# Designing a minibinder against a KTSC domain-containing protein

The target was a KTSC domain-containing protein from Chitinophagaceae.

Target sequence: MRNTTKLKIILEDYNVDFSMNGGEYITLTLYDKETGDLEEFENKSYTSLITSAYSFARRMKKNNVVYED

Starting binder sequence: MELDLSKFSDEDQKEIIKELKKLENGKPDIKKIKNILKKYGYKPEKAGIKFHGGTYAPFFKEMIEEINELLKEGDIEDALFLFIILYGYYLQ

Folding the sequences together gives this model.
């Protein structure tokens, strides 16, 4: 799956913030659109950030289906 | 933001593709792309993504490479989507 596709899936439930930290590393922050809860990921690689954020977003989506519905 | 390039005129679609292809070895005309997006009611700030703190070249390189791959595959809507994210700070 392409990073762009993963990012589109992430954006279904989260707003996303990229902080460049002066060019040394990137912080990707997810803000849950409903709860405002926040989760952060740090890496130098766009691919690594998207992979981590996507894995998190999928786990949260799976948990919501199993435990809340 | 949900992009639908079928709503764009043929002229505007061709112009977007031309500008995006410049990412390989040049710089797209950001203002031109902004004006086309505005014409069809698309606002970059509504993509749900923000950038802070300057530029990190290796990070941008990966995104540009993906845009170029999407263009080669004919996936112009996704290429434009990723471009808006990458240049959203400058499209405002």
């Amino acid at each position: 799956m392409r990073n762009t596709t993963k990012l589109k899936i992430i954006l279904e439930d989260y707003n996303v913030d990229f902080s460049m930290n002066g060019g040394e590393y990137i912080t990707l922050t997810l803000y849950d659109k409903e709860t405002g809860d926040l989760e952060e990921f740090e890496n130098k690689s766009y691919t690594s950030l998207i992979t981590s954020a996507y894995s998190f977003a999928r786990r949260m989506k799976k948990n919501n289906v199993v435990y809340e519905d | 933001m949900e992009l639908d390039l079928s709503k764009f005129s043929d002229e505007d679609q061709k112009e977007i593709i031309k500008e995006l292809k410049k990412l390989e070895n040049g710089k797209p005309d950001i203002k031109k792309i902004k004006n086309i997006l505005k014409k069809y009611g698309y606002k970059p700030e509504k993509a749900g993504i923000k950038f802070h703190g300057g530029t990190y070249a290796p990070f941008f390189k990966e995104m540009i490479e993906e845009i170029n791959e999407l263009l080669k595959e004919g996936d112009i809507e996704d290429a434009l989507f990723l471009f808006i994210i990458l240049y959203g700070y400058y499209l405002q």

All structures and binding effects described here were computed, and none was measured.

## Helix 3 and the surface around target Y46

The first mutant changed E to L at position 62 of the binder, and predicted binding was reduced relative to the starting design, which served as the template. In helix 3, E62 had hydrogen-bonded to target S45 and T47 and to the backbone of Y46 and T47. Leucine cannot accept those bonds, which probably explains why the mutant could not be docked reliably.

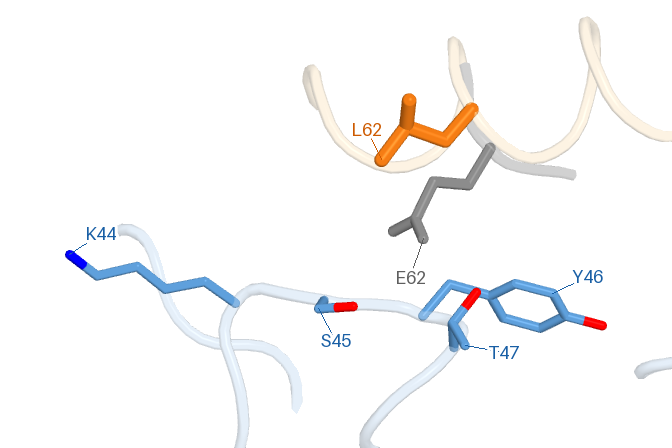
E to L at position 62 beside target K44, S45, Y46 and T47, with the old side chain gray, the new one orange and target residues blue. The close-ups each come from a single predicted structure, whose polar contacts are dashed; some don't hold up in repeat predictions, and the text doesn't count them.

Changing F to W at position 59 together with L to F at position 82 left predicted binding essentially unchanged. F59, in helix 3, had rested on target F18, M20, I26, Y46 and L49; tryptophan traded L49 for S19. In helix 4, F82 packed against target T4, L7 and K8, where leucine had only grazed T4 and Y46. Binder F51 and Y56 lost some packing, so gains and losses may have cancelled.

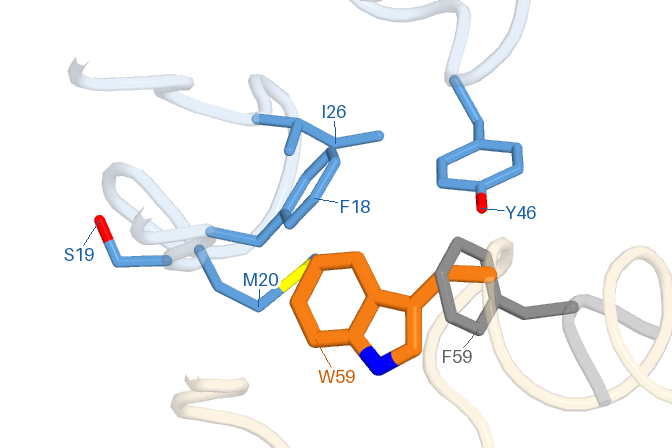
F to W at position 59 among target F18, S19, M20, I26 and Y46, with the old binder laid onto the new pose.

## The acidic face and the target's N-terminus

A mutant with E to A at position 66 and E to Q at position 73 came out far behind in the prediction. Both sites lie in helix 3. E66 had hydrogen-bonded to the side chains and backbone of target N3 and T4, and E73 had formed a salt bridge with target R2. Removing both charges left no dependable model of the complex, and the pair did not show which loss mattered more.

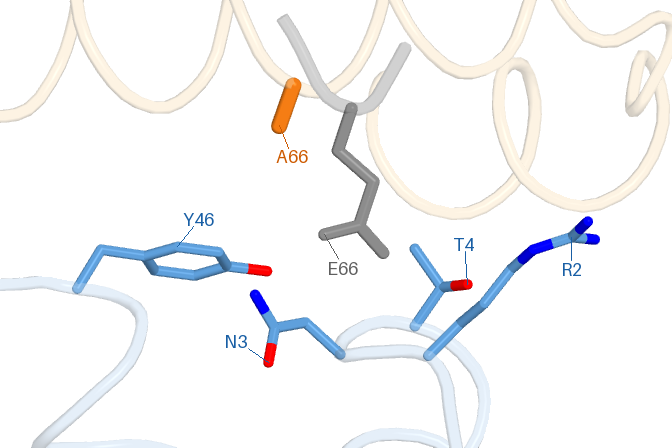
E to A at position 66 near target R2, N3, T4 and Y46.

With K to I at position 50 and E to D at position 66, the mutant scored about level with the template. Position 50, in the binder's strand, bonded to target V16 and F18 through its backbone, and isoleucine kept that pairing. The shorter D66 gave up target T4 but hydrogen-bonded to N3 and Y46. Target R2 lost binder E69 as a partner and gained D75 and D78. Keeping a carboxylate at 66 seemed to preserve enough of the polar network.

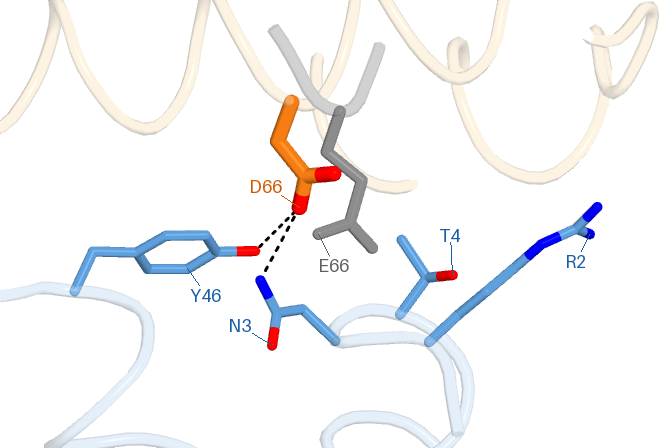
E to D at position 66 near target R2, N3, T4 and Y46.

The predicted effect of E to L at position 73 was negative. Leucine only brushed target R2, and the salt bridge from binder E69 disappeared along with that from E73. Binder D75 and D78 paired with the arginine instead, apparently without making up the loss.

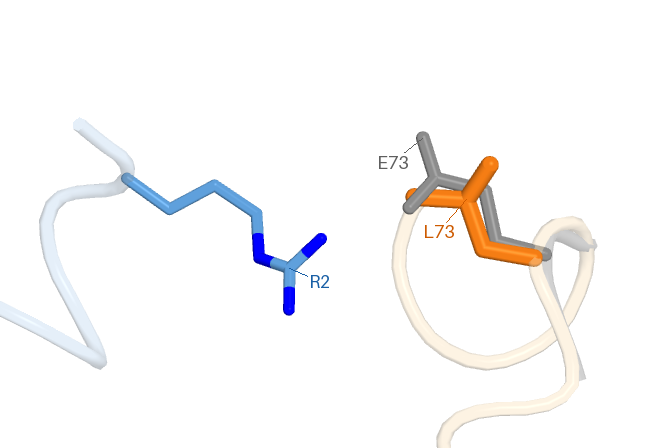
E to L at position 73 beside target R2.

Combining E to L at position 62 with E to D at position 69 gave a poorer predicted binder. Neither new residue held a lasting contact, so the bonds from 62 to target S45, Y46 and T47 were gone, as was the salt bridge from 69 to target R2. Binder F51, Y56 and F59 also lost some packing. The leucine had already been unfavorable alone and was the likelier cause.

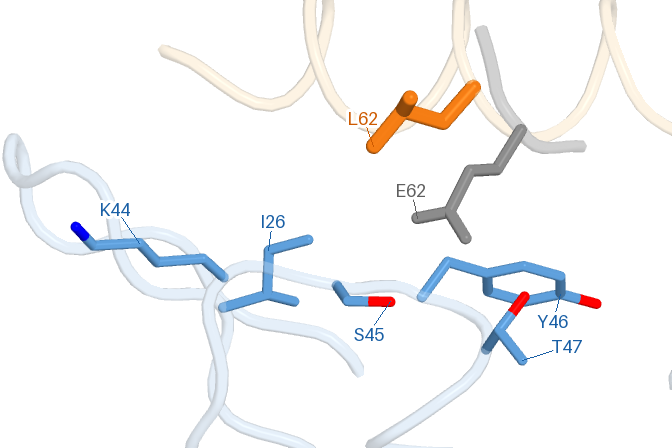
E to L at position 62 near target I26, K44, S45, Y46 and T47.

On its own, E to D at position 69 made no real difference to predicted binding. Aspartate kept the helix 3 salt bridge to target R2, whose long, flexible side chain could presumably reach either acid. This supported blaming the leucine in the previous mutant.

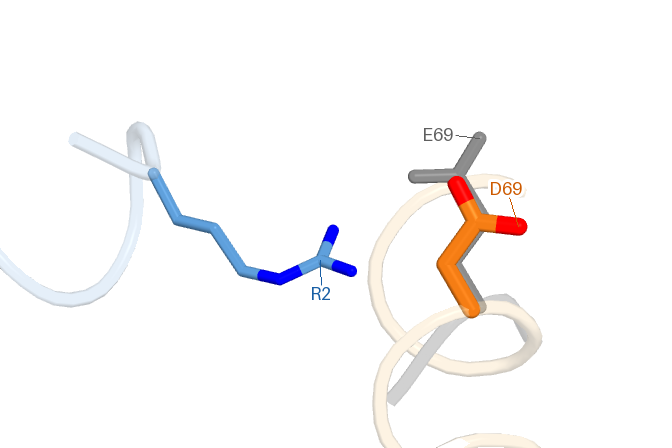
E to D at position 69 beside target R2.

The mutant with E to Y at position 66 scored far below the template, and its placement on the target was uncertain. E66 had sat against target N3 and T4 at the start of a helix, where exposed backbone NH groups suit a carboxylate. A bulky, neutral ring probably could not provide that cap. As a single change, this tied a large predicted loss directly to position 66.

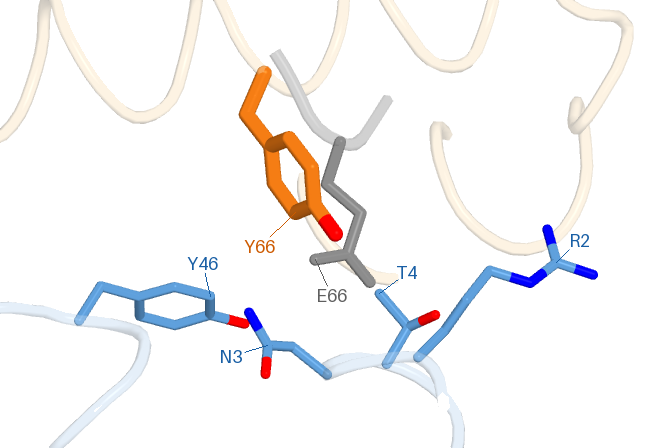
E to Y at position 66 near target R2, N3, T4 and Y46.

## The strand, its loop and the hydrophobic patch

Predicted binding was reduced by K to P at position 50 with F to Q at position 59. No trustworthy binding mode emerged, and either change could have been responsible. Proline lacks the backbone NH used in strand pairing, which K50 had made with target V16 and F18. Glutamine put a polar amide where F59 had covered the hydrophobic patch around target M20 and I26.

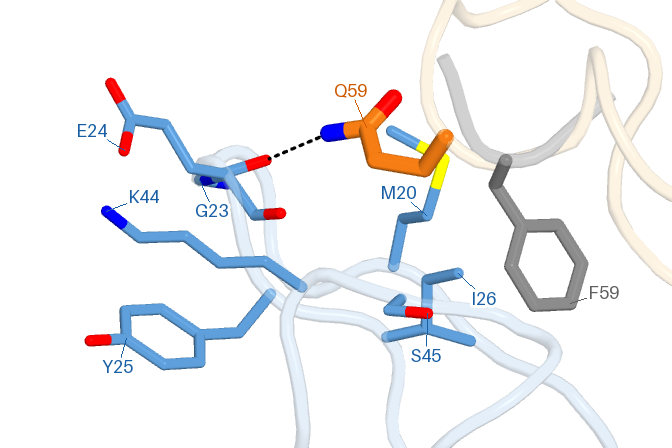
F to Q at position 59 near target M20, I26, K44 and S45.

Changing Y to M at position 56 and E to T at position 66 had a strongly negative predicted effect. Y56, in the loop after the binder's strand, had lain across target G23, E24, I26 and K44. Threonine at 66 lacked the reach and charge that glutamate had brought to target N3 and T4. The docking was too uncertain to assign new contacts; earlier mutants made position 66 a suspect, but the methionine was never tested alone.

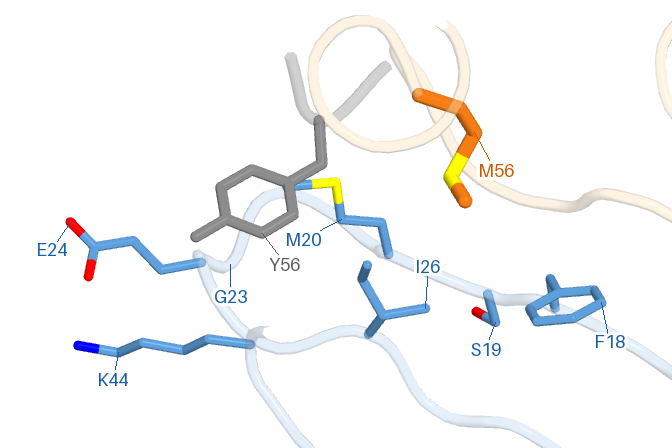
Y to M at position 56 near target F18, M20, G23, E24, I26 and K44.

M to F at position 63 made a poorer predicted binder. Both residues packed against target Y46 from helix 3. Around them, binder F51 lost target M20, F59 lost L49, and Y56 exchanged K44 for M20. The rigid ring may have fitted less easily than flexible methionine, although similar shifts had occurred without penalty, so the contacts did not settle the cause.

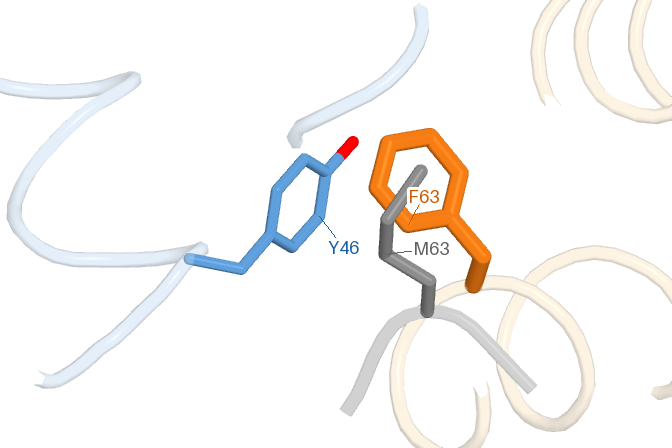
M to F at position 63 against target Y46.

The mutant carrying F to E at position 51 and Y to D at position 56 fell behind the template in the prediction. F51, in the strand, had packed on target F18 and M20, and Y56 had covered the surface near I26. Neither acid kept a stable contact. The binder shifted, its G48 and K50 lost their backbone bonds to target V16, and its I49 left target L11. Placing charges against this largely nonpolar surface probably loosened the strand pairing too.

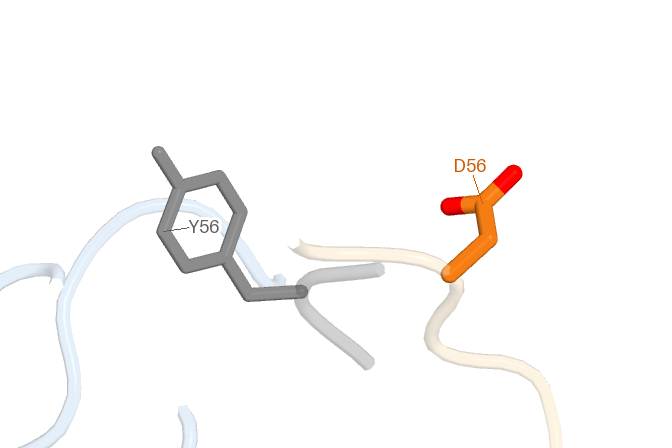
Y to D at position 56, with the old binder laid onto the new pose and no target residue close enough to be drawn.

## The polar contacts of helices 3 and 4

E to L at both positions 62 and 66 sharply reduced predicted binding. The pair removed the carboxylates that had bonded to target S45, Y46 and T47 on one side and N3 and T4 on the other, and no convincing complex was obtained. The drop exceeded that from L62 alone, consistent with a separate contribution from the acid at 66.

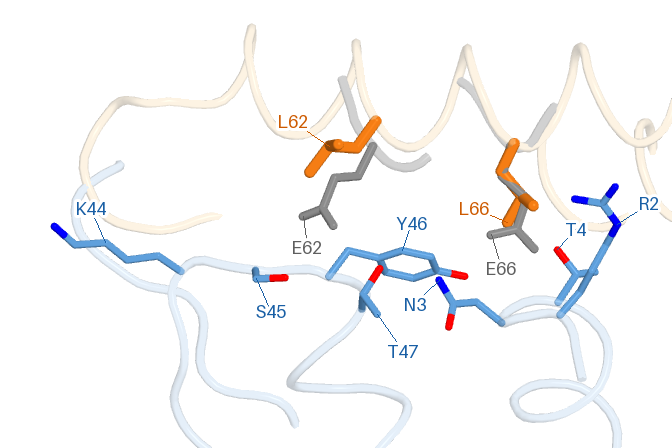
E to L at positions 62 and 66, laid onto the earlier design's pose near target R2, N3, T4, S45, Y46 and T47.

With G to W at position 54 and D to Y at position 78, the mutant was a much poorer predicted binder and could not be placed with confidence. G54, in the loop, had only skimmed target M20, while D78, in helix 4, had packed on target T4 and formed a salt bridge with K8. Crowding in the loop, loss of the charge pair, or both could account for the result.

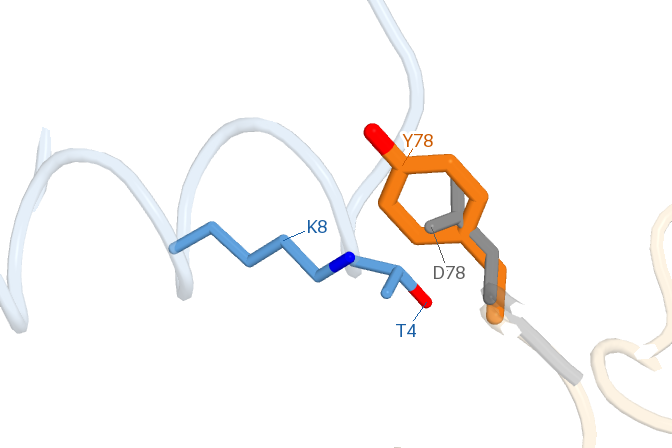
D to Y at position 78 beside target T4 and K8.

## Side-chain size along the strand, loop and helix 3

Changing I to V at position 49 and F to V at position 59 improved predicted binding, and this mutant became the template. In the strand, V49 kept target L11 and F18 but no longer reached L7. V59 kept only target I26 and Y46. Binder Y56 moved from target K44 to M20, which binder F60 stopped touching. Smaller hydrophobic residues may have let the surfaces settle together, but the shrinking contacts did not themselves explain the gain, and neither valine was tested alone.

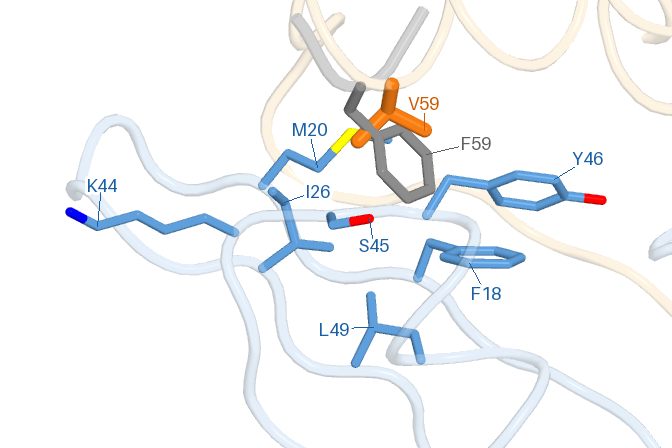
F to V at position 59 among target F18, M20, I26, Y46 and L49.

Added to that template, E to D at position 66 and L to M at position 70 came out ahead in the prediction, and both were carried forward. D66 kept a hydrogen bond to target N3 but lost T4. M70, further along helix 3, packed on target R2 and T4, as leucine had in the template. Binder Y56 and D78 lost some packing. The contacts offered no clear reason for the gain, and D66 had earlier been part of a neutral pair, so neither change could be credited alone.

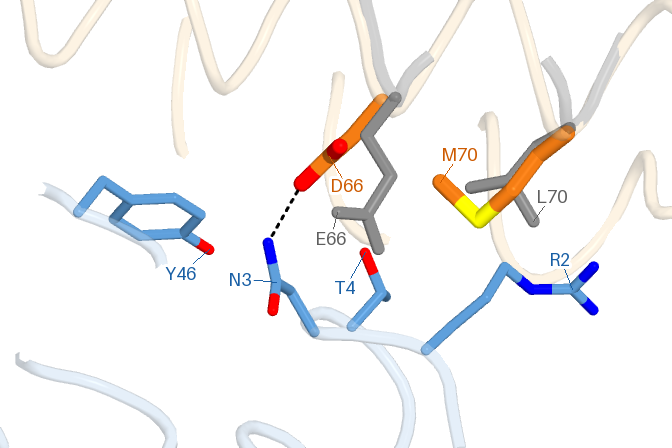
E to D at position 66 and L to M at position 70 near target R2, N3, T4 and Y46.

The mutant with G to E at position 53 scored above the updated template and was kept. Neither residue at this loop position made a persistent contact with the target. Elsewhere, binder H52 gained packing on target S19, Y56 regained I26, and E62 recovered a hydrogen bond to S45. The effect was probably indirect, perhaps because replacing glycine restricted the loop's flexibility.

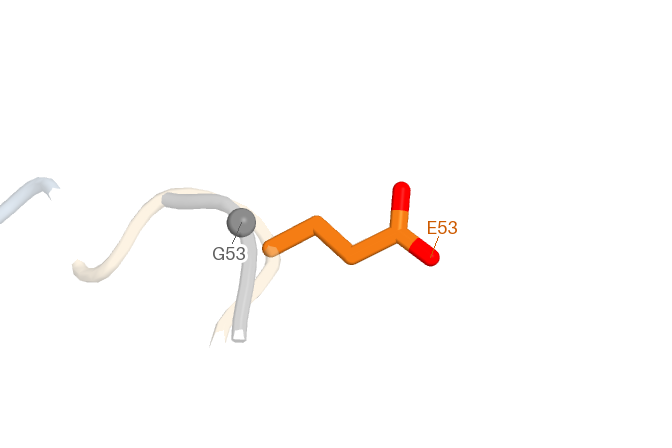
G to E at position 53, with no target residue close enough to be drawn.

## The complete interface

That mutant was the best design overall, scoring far above the starting design in the prediction with a confidently modelled interface. It carried V49, E53, V59, D66 and M70.

Final binder sequence: MELDLSKFSDEDQKEIIKELKKLENGKPDIKKIKNILKKYGYKPEKAGVKFHEGTYAPVFKEMIEDINEMLKEGDIEDALFLFIILYGYYLQ

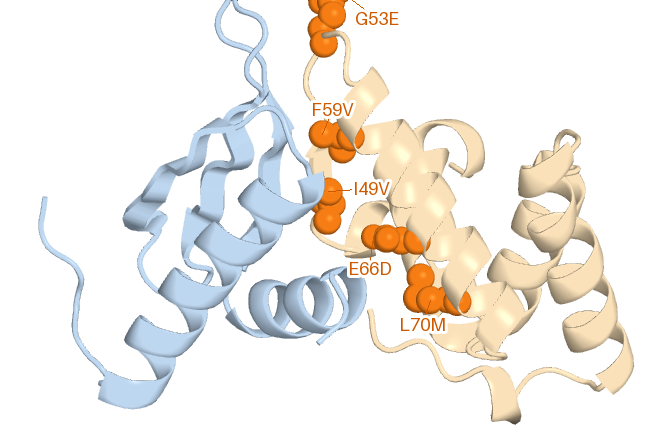
The whole final complex, with the target pale blue, the binder pale orange and side chains that differ from the start as orange spheres.

The predictions favored a binder strand, from G48 to H52, paired through its backbone with target V16 and F18, with H52 also bonding to target D17. They favored hydrophobic or aromatic side chains over the neighboring surface: V49 and F51 against target F18, Y56 across M20 and I26, V59 and M63 against Y46, and F81 near L11. Extra bulk brought no predicted benefit. The paired valines at 49 and 59 did better than larger residues, and methionine did better than phenylalanine at 63.

On the polar side, the predictions favored glutamate at binder position 62, facing target S45 to T47, and either acid at 66, facing N3. Every mutant lacking a carboxylate at 66 fell far behind. They also favored keeping E73 against target R2 and, on evidence from a paired change only, D78 against K8, along with glutamate over glycine at 53. The predictions argued against replacing those contacting acids with neutral residues and, less certainly because the changes came in pairs, against proline in the strand, polar or charged residues on the hydrophobic patch, and a large ring at 54.